Designing a minibinder against a tautomerase family protein

This site poses a mixed chemical problem: a strand edge offers backbone hydrogen bonds, while the greasy side chains beside it lie among positively charged arginines. A binder must cover the nonpolar surface without leaving buried polar groups unpaired. The target was a tautomerase family protein from Gammaproteobacteria, and the binder had 94 residues. No experiments stand behind these structures or binding outcomes; all are predictions.

Target: MGGPRSEDFVLIAITAGRIRDTATKQCFYRRLVERLSVAPGIDPEDVMVVISTTQADEWSFAGGRGN

Starting binder: QREREREMKKMISSPMQVAKTTIELVLELYDDDDDEWILLTLKFSASTKDFNPFAKEFKRYLRSLGGEPAPIAIDDDDDSIEIVLIIKTYKLNN

This is the structural model for those sequences.
């Protein structure tokens, strides 16, 4: 019950179909917390981002069919 | 203006703004020439049990972008709100 004051933390998990370069991902992290700190006013320390990169053959959208 | 109504608006507005901002940045920075699906999961630490107003507003937002998959909300113990959605990264009409 008395955990840290992270009751307002946000986890953003992205599973992507291909890899992006580091600069693009770092730009995403920076711009995300910059915007969220203005509206709705979330502390950047309460924002966690995870990006998982997959291959196209790791997706099946329906019917047990491969992508 | 009731205190309870203001608190409810804060809870709905904050997750909605987080979701909108995240989607906009994904579309700006992950925009490729190829069609690609991205699974986006948003998890908020929250203590509300009623997600219906958020789900309705968020579905309306997605339709305004020309997309179609409805968000999937997963409520894990009443301590958090999870939103799972799939975004196609080809350009949506600006």
């Amino acid at each position: 019950m008395g955990g840290p004051r992270s009751e307002d933390f946000v986890l953003i998990a992205i599973t992507a179909g291909r890899i992006r370069d580091t600069a693009t991902k770092q730009c995403f992290y920076r711009r995300l917390v910059e915007r969220l700190s203005v509206a709705p006013g979330i502390d950047p320390e309460d924002v966690m981002v995870v990006i998982s990169t997959t291959q196209a053959d790791e997706w099946s959208f329906a019917g047990g069919r491969g992508n | 203006q009731r205190e309870r109504e203001r608190e409810m608006k804060k809870m709905i507005s904050s997750p909605m703004q987080v979701a909108k901002t995240t989607i906009e940045l994904v579309l700006e920075l992950y925009d490729d020439d190829d069609d690609e699906w991205i699974l986006l999961t948003l998890k908020f630490s929250a203590s509300t049990k009623d997600f219906n107003p958020f789900a309705k507003e968020f579905k309306r937002y997605l339709r305004s972008l020309g997309g179609e998959p409805a968000p999937i909300a997963i409520d894990d113990d009443d301590d958090s709100i999870e939103i799972v959605l799939i975004i196609k990264t080809y350009k949506l009409n600006n």

The starting design, the initial running best, laid its second helix against the target's helical face and paired its first strand with a target strand. All mutations were in the binder.

Trial 1 was W37V+K43F. Binder W37 had rested on target F61, and K43 had paired its backbone with target L11. The model reported impaired binding. V37 touched target W59 and F61 and bonded to the G17 backbone, while F43 added packing on target L11. These gains did not explain the decline, and neither mutation was isolated.

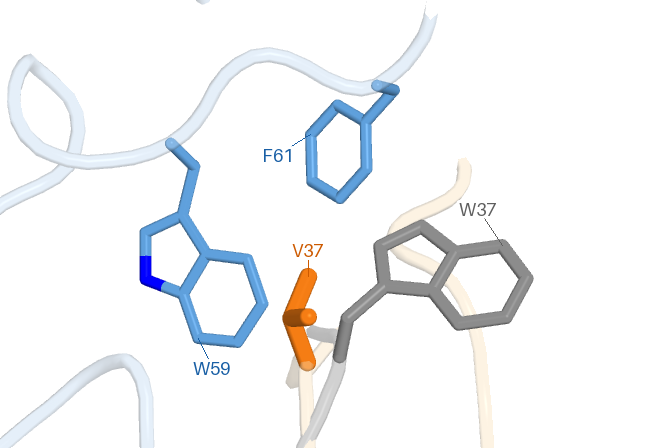
W37V near target W59 and F61, with the old side chain gray, the new one orange and target residues blue. Only one of the repeated predictions is pictured each time, with dashes for its possible hydrogen bonds; the text goes by what most predictions agree on, which may be fewer bonds.

Trial 2, W37K, replaced the same tryptophan on target F61 with lysine. Predicted binding went down sharply, and no reliable bound arrangement emerged. In this starting context, the large ring probably helped hold the binder in place.

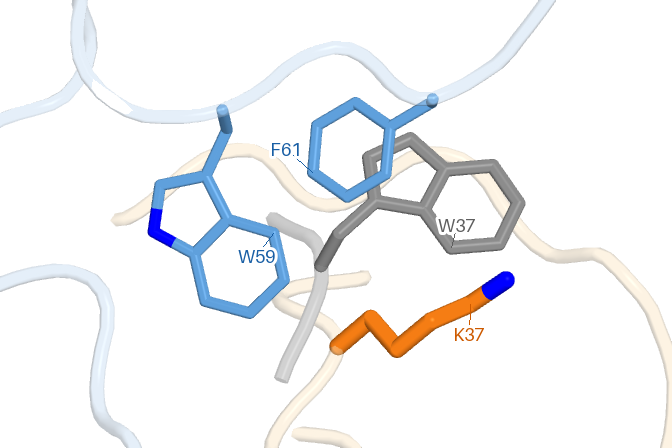
W37K beside target W59 and F61.

Trial 3 was L39Y, at a leucine that bonded to the backbone of target T15 and touched W59. Predicted affinity came out about even with the running best, which was retained. Tyrosine kept both contacts and added packing on target T15, perhaps offset by the loss of binder E24's salt bridge to target R35.

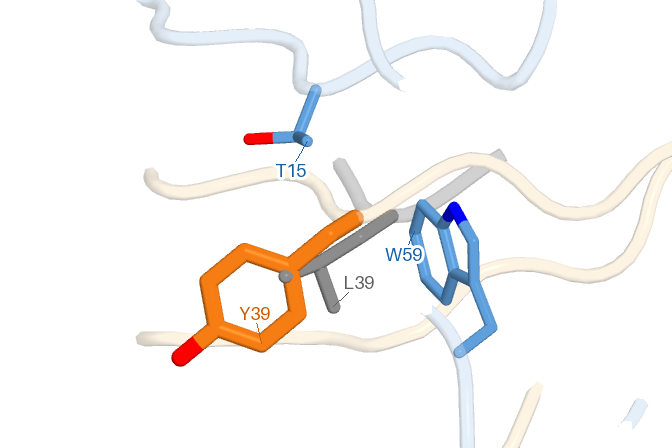
L39Y with target T15 and W59.

Trial 4 altered that leucine, beside target T15 and W59, with L39R. The modelled grip was greatly loosened, leaving the binder's placement uncertain. Since tyrosine had been tolerated, charge seemed a likelier problem than size.

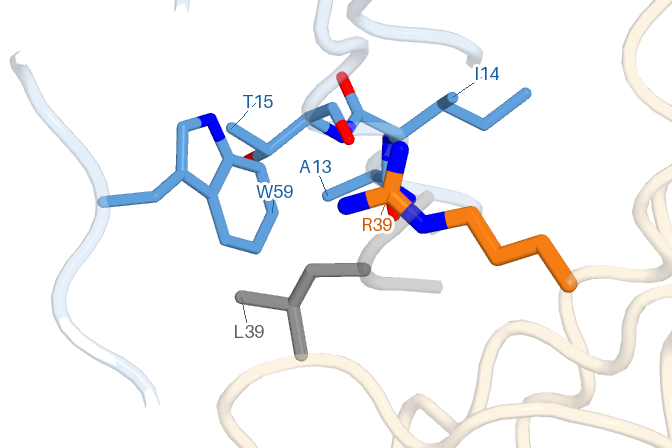
L39R overlaid on the earlier pose, near target A13, I14, T15 and W59.

Trial 5 was W37H+S45P. Binder W37 had touched target F61, while S45 had hydrogen bonded to the backbones of target E7 and F9. The predicted interaction lost much of its strength, with no convincing complex. Proline lacks the amide hydrogen used in strand pairing, and histidine offers less surface than tryptophan, so either could have contributed.

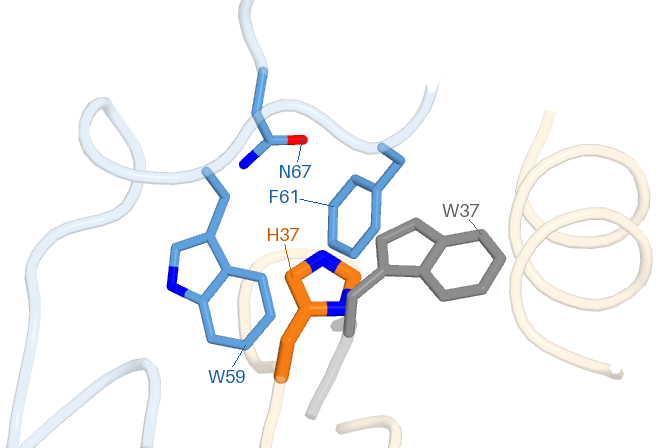
W37H near target W59, F61 and N67.

Trial 6 was L29D+E36L. Binder L29 had lain against target C27 and F28; E36 had bonded to the backbones of target G17 and R18 and formed a salt bridge with R20. The pair greatly weakened the computed interaction, and no dependable structure resulted. Placing charge on a nonpolar patch and removing a polar anchor were both plausible costs.

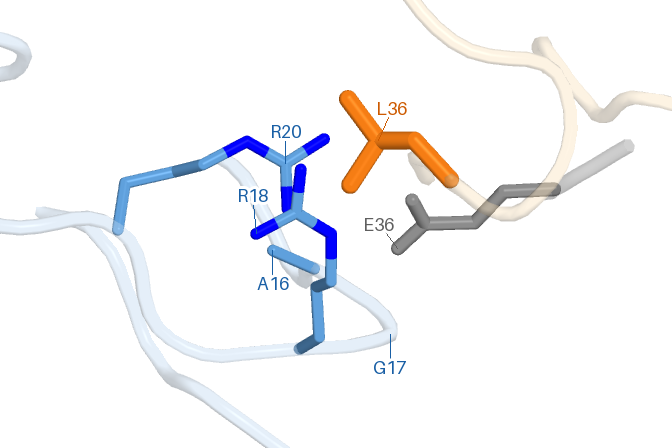
E36L beside target A16, G17, R18 and R20.

Trial 7 was D32S+K43T. Binder D32 had formed salt bridges with target R18 and R20, and K43 had paired with target L11. The model returned severely impaired binding and could not place the binder reliably. Serine could not have made those bridges, but the cause remained unresolved.

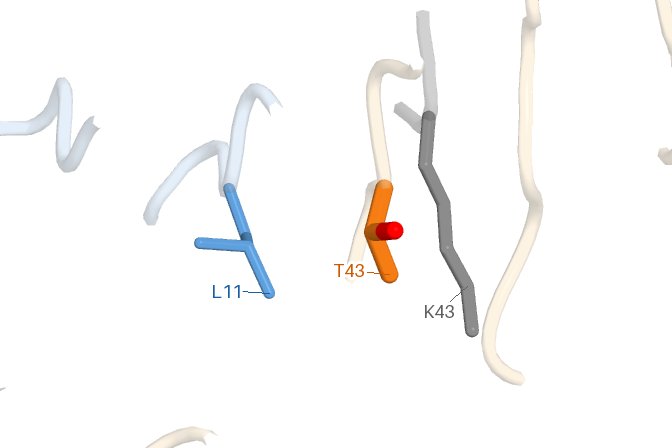
K43T next to target L11.

Trial 8, T21V, changed a helix threonine lying against target R35 and L36. Predicted binding fell steeply, without a well-defined complex. Valine merely swaps a hydroxyl for a methyl, suggesting that the hydroxyl mattered, although the contacts did not show how.

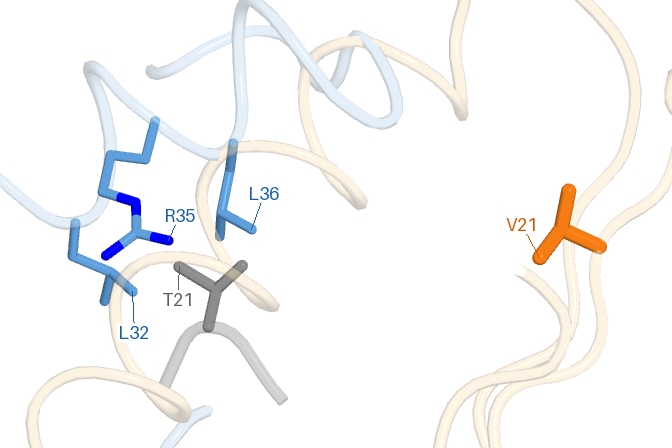
T21V overlaid on the earlier pose, near target L32, R35 and L36.

Trial 9, D32W+K43V, returned to the aspartate bridging target R18 and R20 and the lysine paired with target L11. Computed affinity came out roughly level, and the pair was not kept. Binder W32 made no lasting contact, while V43 kept the backbone bond and packed against target L11. The aspartate's bridges thus seemed dispensable here, perhaps because valine, which favors strands, compensated.

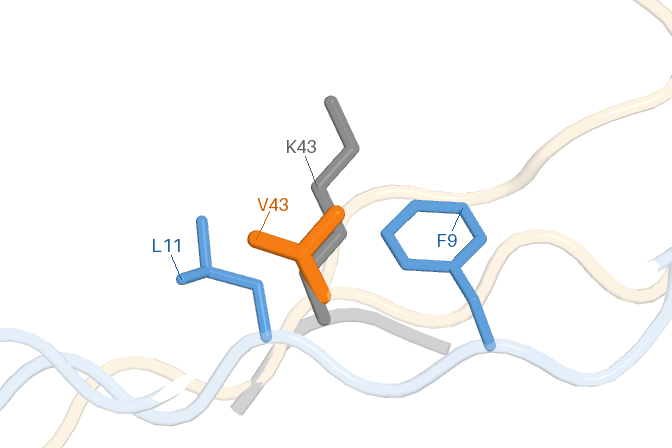
K43V with target F9 and L11.

Trial 10 altered the binder with Q17M+E36R. Q17 had touched target A39 and P40, and E36 had held target G17, R18 and R20. The predicted grip became far looser, with no trustworthy docking. Repulsion between the new arginine and the target's arginines was plausible, though the methionine could not be excluded.

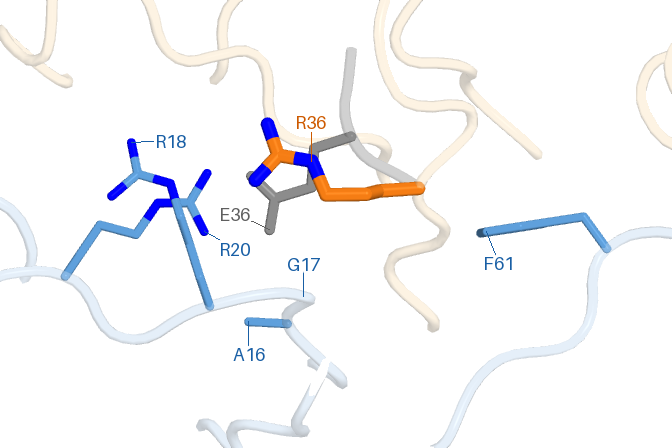
E36R near target G17, R18, R20 and F61.

Trial 11 was L29F+L40Y. Binder L29 had contacted target C27 and F28, whereas L40 had only grazed target I12, A13 and I14. The modelled interaction lost considerable strength, and its geometry was uncertain. One or both rings may have crowded the interface or the binder's own core.

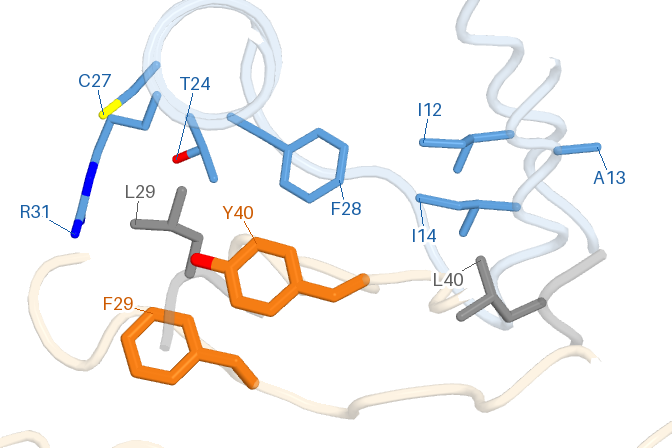
L29F+L40Y overlaid on the earlier pose, with target residues including I12, I14, C27 and F28.

Trial 12, T22I, changed a helix threonine that had only brushed target I12, F28 and L32. This mutation greatly strengthened the predicted interaction, and the variant became the running best. Isoleucine packed against target I12, although binder Q17 lost contact with target P40 and binder D32 lost its bridge to target R18. Replacing a hydroxyl with more hydrocarbon in these nonpolar surroundings probably outweighed both losses.

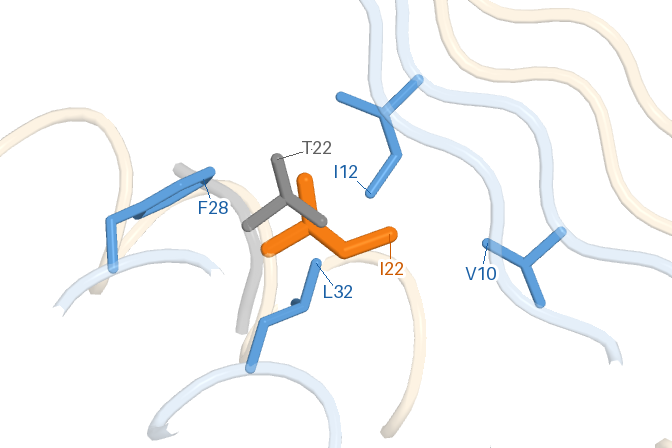
T22I among target V10, I12, F28 and L32.

Trial 13 added D35N to the T22I design, at a loop residue in marginal contact with target R18. The model showed essentially unaltered binding, so it was not retained. Asparagine found no steady partner, and gains elsewhere, including binder L39 against target W59, brought no clear benefit.

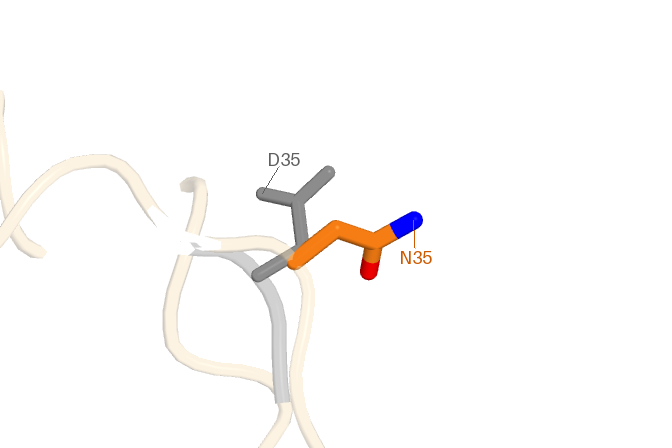
D35N, with no target residue close enough to draw.

Trial 14, I38M, changed a strand residue that had skimmed target I14, T15, A16 and W59. Predicted binding dropped far below the running best. Methionine reached target I14, but helix contacts were reshuffled: some appeared, while binder V18, E24 and V26 lost target P40, R35 and F28, respectively. The longer side chain may have disturbed how helix and strand sat together.

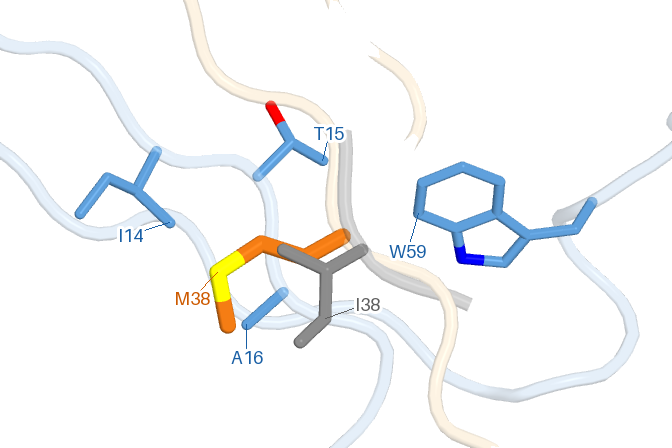
I38M near target I14, T15, A16 and W59.

Trial 15, K10R, changed a first-helix lysine that scarcely reached target D8. Expected affinity came out about even, leaving the running best unchanged. Arginine made no persistent contact, consistent with a peripheral position.

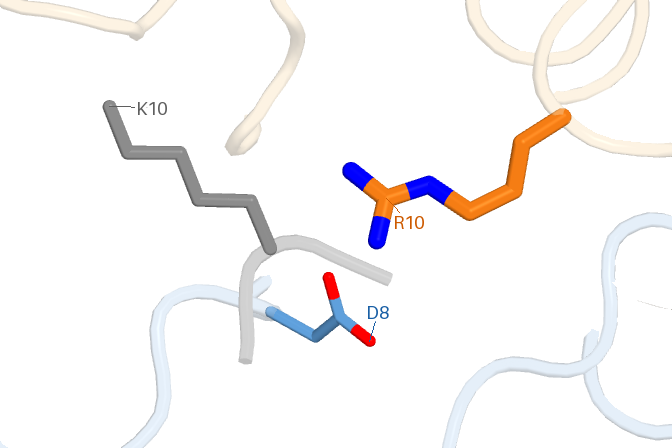
K10R near target D8, with the old binder overlaid on the new pose.

Trial 16 altered the running best with L25E+W37K. Binder L25 had lain against target F28, R31 and L32, and W37 against target W59 and F61. The modelled grip tightened, and both mutations were carried forward. E25 kept the packing and formed salt bridges with target R31 and R35, while binder E28 lost its bridge to that R31. K37 still touched both target rings and bonded to the backbone of target G17. Each new side chain probably packed with its carbon stem while its charged tip found partners or water. W37K alone had fared badly in trial 2, so its acceptance apparently depended on T22I, L25E or both.

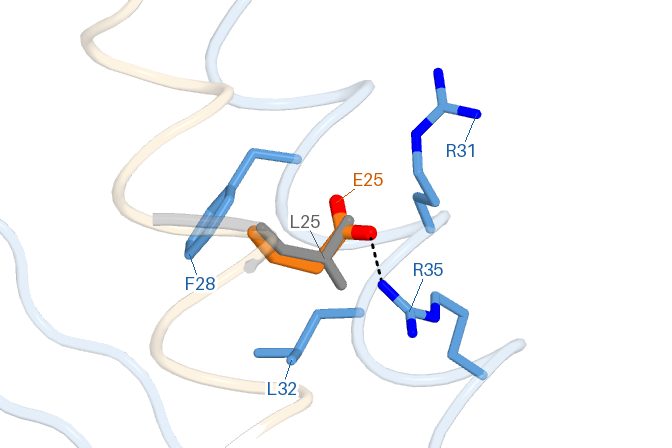
L25E with target F28, R31, L32 and R35.

Trial 17, T21I, changed the threonine still resting on target R35 and L36. The predicted interaction lost a great deal of strength against the running best. Isoleucine kept both contacts, but binder K37 and S45 each lost a hydrogen bond, to target G17 and F9 respectively. Together with T21V, this suggested that threonine's hydroxyl or compact shape helped seat the binder.

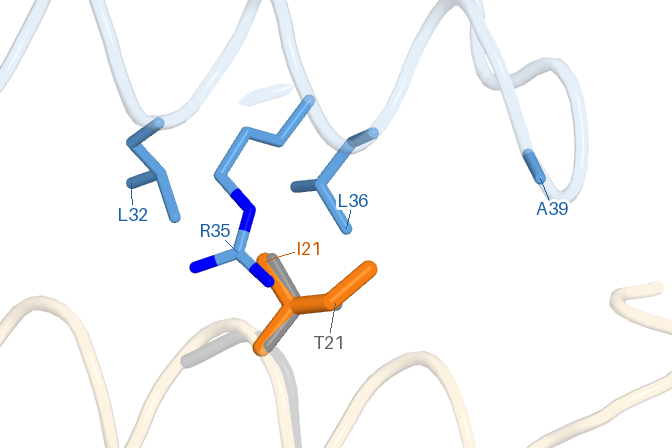
T21I near target L32, R35, L36 and A39.

The best design overall was T22I+L25E+W37K, predicted to bind far better than the start.

Final binder: QREREREMKKMISSPMQVAKTIIEEVLELYDDDDDEKILLTLKFSASTKDFNPFAKEFKRYLRSLGGEPAPIAIDDDDDSIEIVLIIKTYKLNN

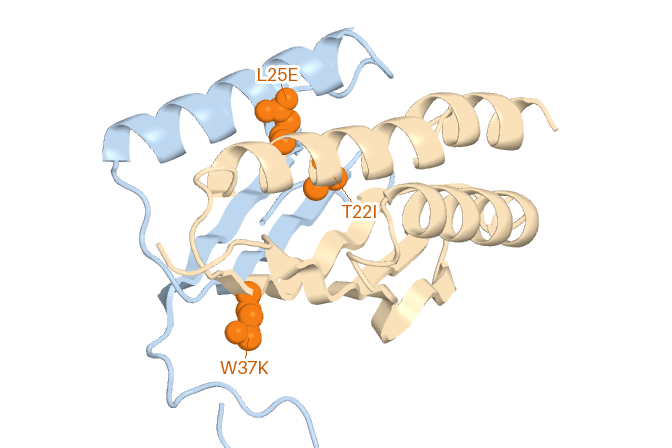
The final complex, with the target pale blue, the binder pale orange and side chains that differ from the start as orange spheres.

The predictions favored a binder strand whose positions 37, 39, 41, 43 and 45 paired with the backbones of target G17, T15, A13, L11 and F9. Binder position 39 accepted leucine or tyrosine but not arginine, and 38 preferred isoleucine to methionine. Position 37 covered target W59 and F61 with tryptophan or, only alongside the helix mutations, lysine.

On the binder's helix, the predictions favored threonine at 21, nonpolar isoleucine at 22 against target I12 and, as part of a pair of mutations, glutamate at 25 toward target R31 and R35. They argued against valine or isoleucine at 21. Less certainly, because the evidence came from double mutations, they favored keeping binder L29 on target F28, keeping binder E36 acidic beside target R18 and R20, and keeping proline out of the paired strand.